# Shaping a minibinder against an SRPBCC family protein

The target is an SRPBCC family protein from Rhodospirillales, or possibly one domain of it: MTISVDIHRDKREVIAAAYDRVSGLMDDLPATLAHFPSLETLAPLGDERYHWKLSPLGPITHRVRIDFATAFKVERHKGHLSFEPVKGVGSAAIGGRILLQPLDGERTQLQMTIKGTVHVPLSFLLKPLAAPIVAREFNGLVDGFVANLQRAHL

The starting binder has 91 residues and three helices: QPDDEYDELFEAFETFEEKLERLKEEDPEAAEIAEDKFSAAAAFFAADMKKIDDDDDEDEEEVEFPVEHIIKLIEDLIKFIKKKLEESKEQ

The site centres on a helical stretch of the target, where L125, L126, P128, L129, A130, P132 and I133 form a nonpolar surface, with S123 at one end and R136 at the other. Beside it lies a target loop running from P59 to H62. Binder helix 1 spans both features, while helix 2 lies against the helical stretch.

All structures and effects on binding here are a prediction model's presumably reasonable guesses, not measurements. Each trial alters the parent sequence, meaning the best design so far, and its replacements carry forward only if it improves on that parent.

## The target loop and the rim at R136

Trial 1 makes F10V/E58D. In helix 1, F10 touches target P59, H62, L126, A130 and I133, while E58, in a binder loop, forms a salt bridge with target R136. With this variant, binding is expected to decrease sharply relative to the parent sequence. V10 reaches only target H62, and D58 has no lasting partner. Valine is probably too short to span loop and helix, although the lost salt bridge may also matter.

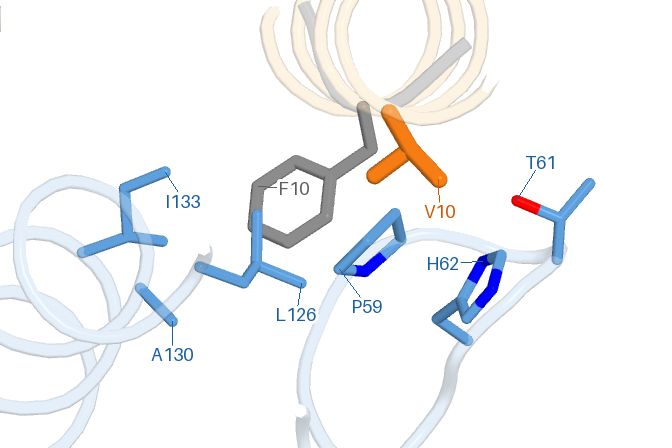
F10V, with the old side chain gray, the new one orange, and target residues including P59, H62 and I133 blue. In every panel, a dashed line is a polar contact in that particular model; the text goes by what most predictions agree on, which may be fewer bonds.

Trial 2 makes E14D/A46N/D53I. E14 in helix 1 hydrogen-bonds to target H62; in helix 2, A46 grazes target P128 and P132, and D53 pairs with target R136. The combination seems to enhance predicted affinity, and it becomes the parent sequence. D14 hydrogen-bonds to target T61 and H62, N46 bonds to the backbone of target P128, and I53 rests on target P132 and R136. Added hydrogen bonding and nonpolar contact plausibly outweigh an exposed salt bridge, but no single replacement can take the credit.

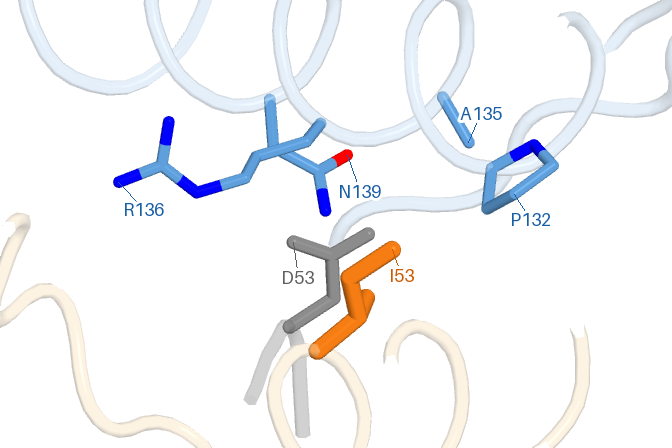
D53I beside target P132, A135, R136 and N139.

Trial 3 makes F10Y/M49R/E60D. F10 sits between the target's loop and helix, M49 in helix 2 covers target P132, and binder loop residue E60 brushes target R136. If tested, this variant should come out far behind the parent sequence. The binder cannot be placed reliably, so new contacts are unknown. A hydroxyl and a charge may both be costly to bury against nonpolar surface.

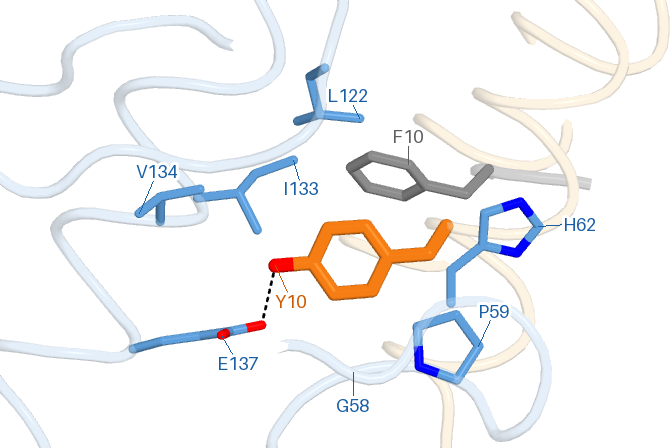
F10Y among target residues including P59, H62 and I133.

## The leucine patch

Trial 4 makes F13H/E58D. F13 in helix 1 lies on target L125 and L126, and E58 now sits near the like-charged target D143. The pair severely compromises predicted affinity. H13 touches target L126 and L129, and D58 pairs with target R136, but D14 no longer nestles against target H62, nor N46 against target P132. Loosening around these neighbours may contribute, and the new salt bridge does not appear to compensate.

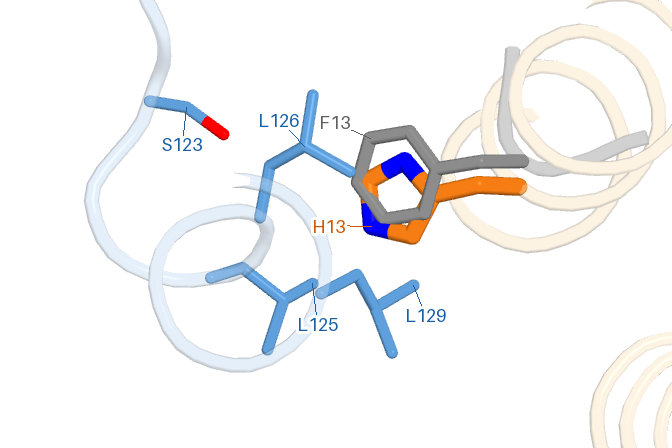
F13H beside target S123, L125, L126 and L129.

Trial 5 makes L9F/F38H/F45L. L9 in helix 1 skims target L129 and I133. In helix 2, F38 covers target L125 and L129, and F45 covers target L129, P132 and I133. Binding is expected to fall far below that of the parent sequence, and no dependable binding arrangement emerges. All three replacements surround target L129, so altered shape and added polarity may spoil the fit there.

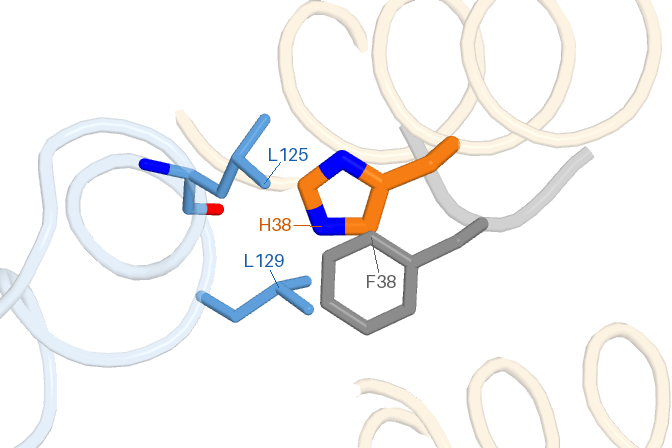
F38H beside target L125 and L129.

Trial 6 makes F13H/N46R. F13 contacts target L125 and L126, and N46 hydrogen-bonds to the backbone of target P128. These replacements seem to diminish modelled affinity greatly. R46 stays against target P128 and P132 but loses the hydrogen bond, and D14 again loses its packing against target H62. H13 touches target L125, L126 and L129, so simple loss of leucine contact is not the explanation; the missing backbone bond is one candidate.

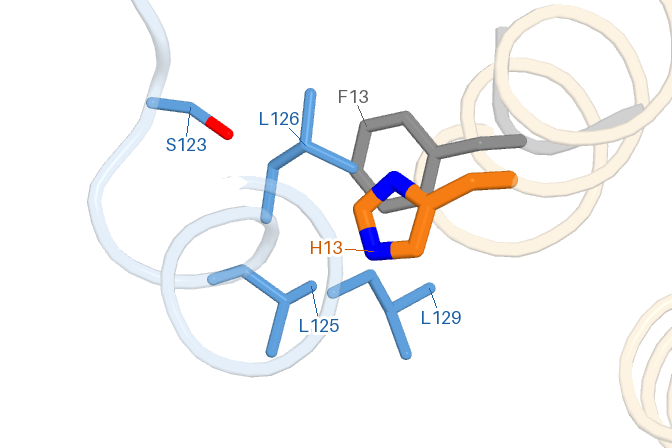
F13H with target S123, L125, L126 and L129.

Trial 7 makes E11Q/F38L/I74Q. F38 rests on target L125 and L129, whereas E11 in helix 1 only just reaches target T61, as I74 in helix 3 does target L129. This variant is predicted to come out well behind the parent sequence, with no trustworthy placement on the target. Leucine offers less surface than an aromatic ring, and glutamine at 74 may disturb the binder's own packing.

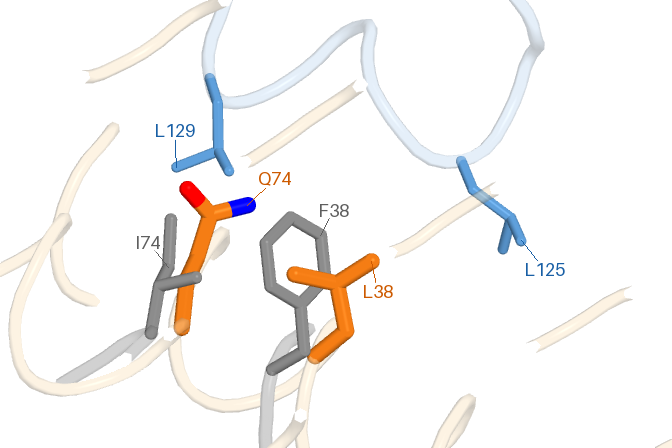
F38L and I74Q near target L125 and L129.

## Between the target's loop and helix

Trial 8 makes F10N/V63Y. F10 reaches from target P59 and H62 across to the helical stretch, and V63, in a binder loop, leans on target R136. The pair heavily compromises computed affinity and leaves the binder's position uncertain. Small, polar asparagine is probably a poor filler for this largely nonpolar space, though the effect of Y63 cannot be separated.

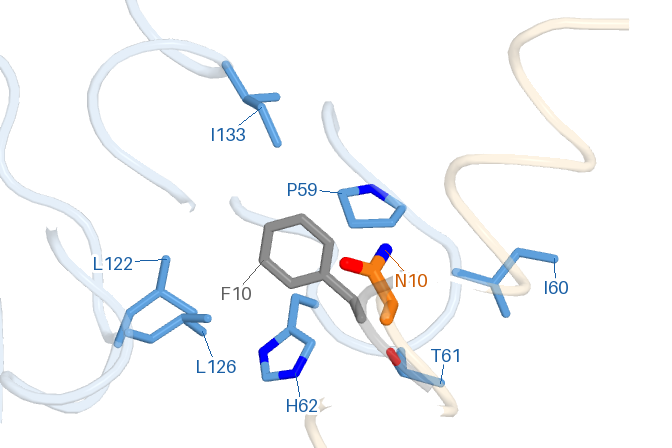
F10N laid onto the parent's pose, with target residues including P59, H62, L126 and I133.

Trial 9 makes F10Y/L20E/F38L. F10 bridges the target's loop and helix, L20 in helix 1 grazes target L125, and F38 covers target L125 and L129. Binding is expected to decrease steeply relative to the parent sequence. The binder shifts: Y10 keeps only target P59, L38 keeps only target L125, and E20 remains peripheral. Binder D7 also loses its hydrogen bond to the backbone of target I60. Tyrosine's hydroxyl may not fit at position 10, though both variants carrying it have other replacements.

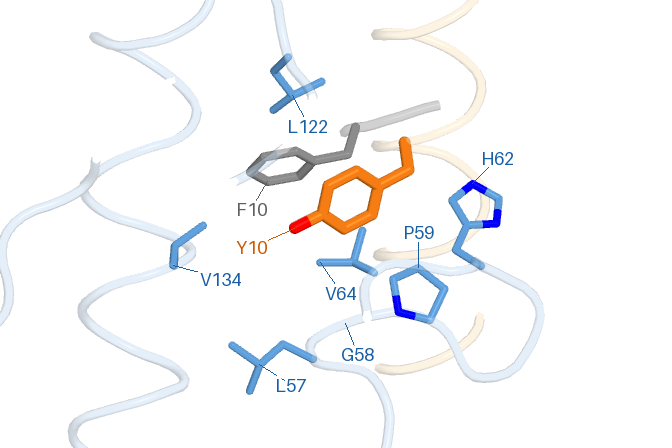
F10Y with the old binder laid onto the new pose, near target residues including P59, H62 and L122.

## The surface around target L125

Trial 10 makes E35D/A42L/E58D. In helix 2, E35 touches target L125 and A42 sits against target P128 and L129; E58 lies near target D143. If tested, this variant should trail the parent sequence by a wide margin. No reliable complex is predicted. Alanine lets helices approach closely, so leucine may wedge them apart, but E58D has also appeared in two earlier setbacks.

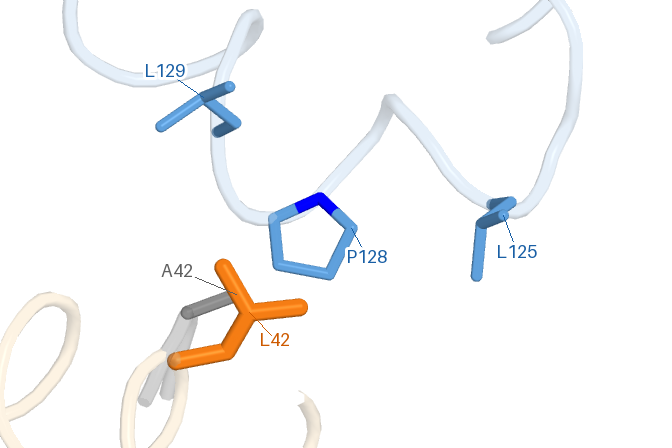
A42L beside target L125, P128 and L129.

Trial 11 makes Y6I/F38Y. Y6 in helix 1 contacts target I133, and F38 contacts target L125 and L129. The pair seems to enhance predicted affinity and joins the parent sequence. Both new side chains keep those partners, and Y38 adds a hydrogen bond to the backbone of target L125. Binder F65 takes over from F45 against target P132 and I133, and F13 reaches target L129. Keeping the ring while adding a bond is an attractive explanation, although Y6I and the repacking may contribute.

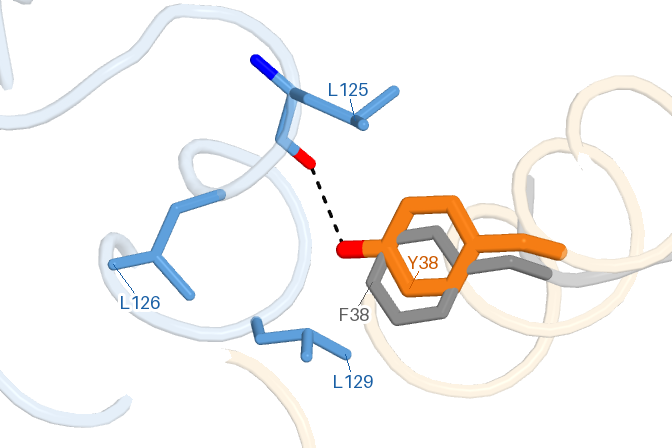
F38Y beside target L125, L126 and L129.

## Helix 1 and the edges of the interface

Trial 12 makes D14N/E62M/I70R. D14 hydrogen-bonds to target H62, binder loop residue E62 has no regular partner, and I70 in helix 3 touches target L129. The set badly compromises predicted affinity, and the binder finds no convincing position. Arginine brings charge to the leucine patch, while neutral asparagine may pair less well with the histidine.

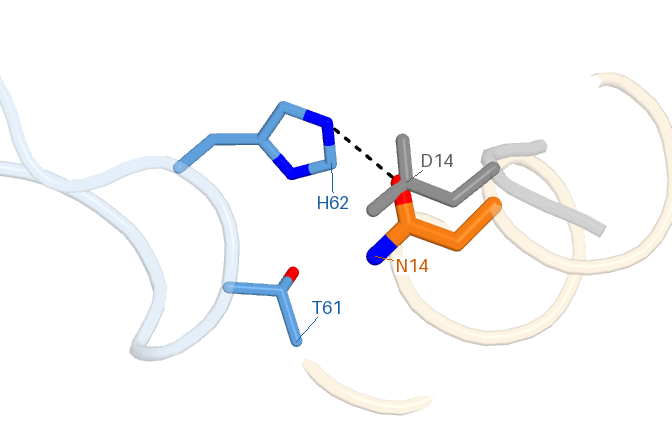
D14N beside target T61 and H62.

Trial 13 makes D7S/E17D/M49P. In helix 1, D7 hydrogen-bonds to the backbone of target I60, and E17 to target S123; M49 covers target P132. Binding is expected to drop far below that of the parent sequence. The shorter S7 and D17 lose those bonds, and both P49 and I53 lose their hold on target P132. Insufficient reach is a likely cause, perhaps compounded by proline distorting helix 2.

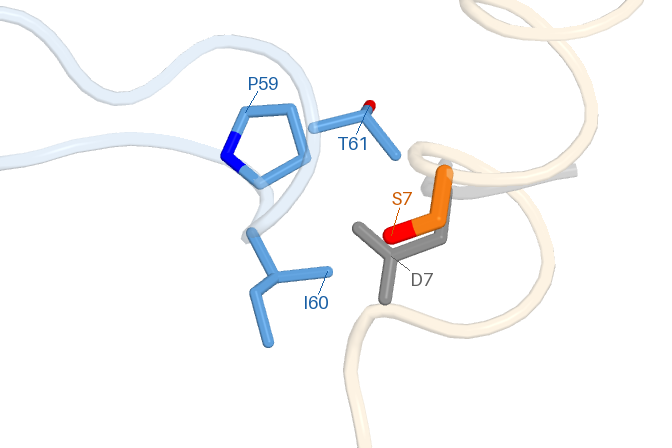
D7S beside target P59, I60 and T61.

Trial 14 makes I6W/F13L/D56Y. I6 touches target I133, F13 lies across the leucine patch, and binder loop residue D56 forms a salt bridge with target R9. Together they seem to diminish computed affinity drastically, leaving no credible arrangement to inspect. Crowding by tryptophan, reduced coverage of the leucines and removal of the charge are all possible reasons.

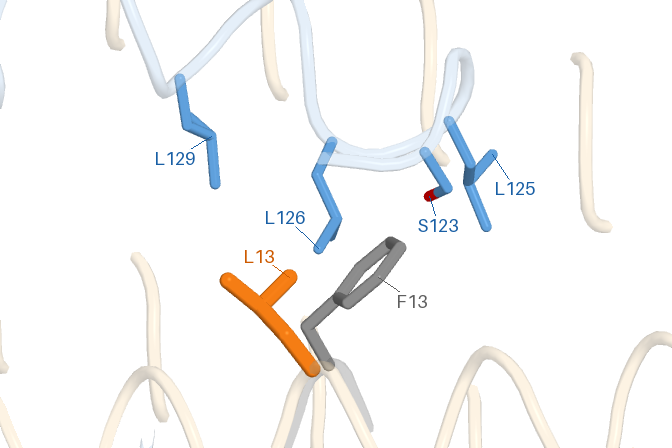
F13L beside target S123, L125, L126 and L129.

Trial 15 makes E11T/F13H. E11 brushes target T61, and F13 covers target L125, L126 and L129. If tested, this variant should come out about level with the parent sequence, which is retained. T11 stays marginal, H13 keeps target L125 and L126, and binder F16 and E17 settle against target L125 as E35 leaves it. Histidine can apparently serve at position 13, so the losses in trials 4 and 6 may reflect its companion replacements or the earlier parent.

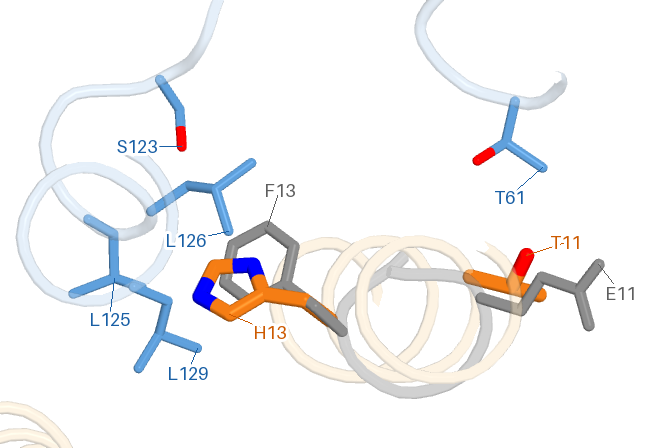
E11T/F13H with target T61, S123, L125, L126 and L129.

Trial 16 makes A41S/E86G, in helices 2 and 3, where neither residue consistently touches the target. The pair leaves predicted affinity about the same and is not carried forward. S41 and G86 also stay clear of the target, which probably explains the tolerance.

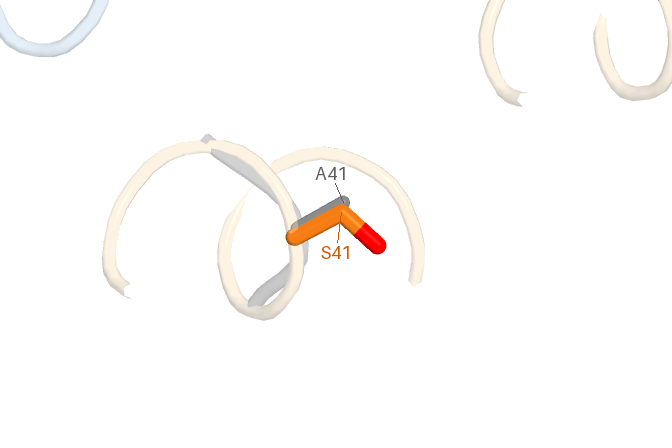
A41S, with no target residue close enough to draw.

## What this target wants from a binder

The best design comes from trial 11 and carries Y6I/E14D/F38Y/A46N/D53I relative to the start. It is predicted to bind far better than the starting design, through a confidently modelled interface.

Its sequence is: QPDDEIDELFEAFDTFEEKLERLKEEDPEAAEIAEDKYSAAAAFFNADMKKIIDDDDEDEEEVEFPVEHIIKLIEDLIKFIKKKLEESKEQ

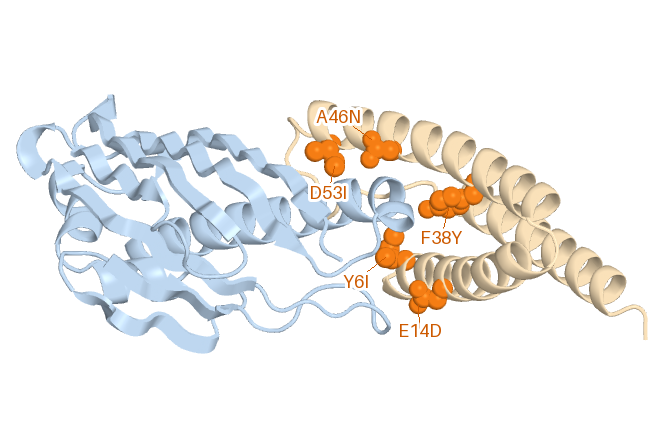
The final complex, with the target pale blue, the binder pale orange, and side chains that differ from the start as orange spheres.

The predictions favor a close-fitting nonpolar centre. On the binder, this means phenylalanine at 10 between the target's loop and helix, tyrosine at 38 against target L125 and L129, and a ring at 13, where histidine is tolerated in one setting. Small A42 and hydrophobic F45 and I70 surround target L129, while I6, M49, I53 and F65 cover the surface at target P132 and I133.

Around that centre, they favor polar side chains of suitable reach: D7 to the backbone of target I60, D14 to target H62, E17 to target S123, and N46 to the backbone of target P128.

They disfavor variants that shrink binder F10 or give it a hydroxyl, put leucine or histidine at 38, enlarge A42, shorten D7 and E17, or introduce arginine at 46, 49 or 70 or proline at 49. Every variant with E58D also fares poorly, for reasons the contacts leave unclear. Because the replacements always come in groups, each of these preferences remains an inference.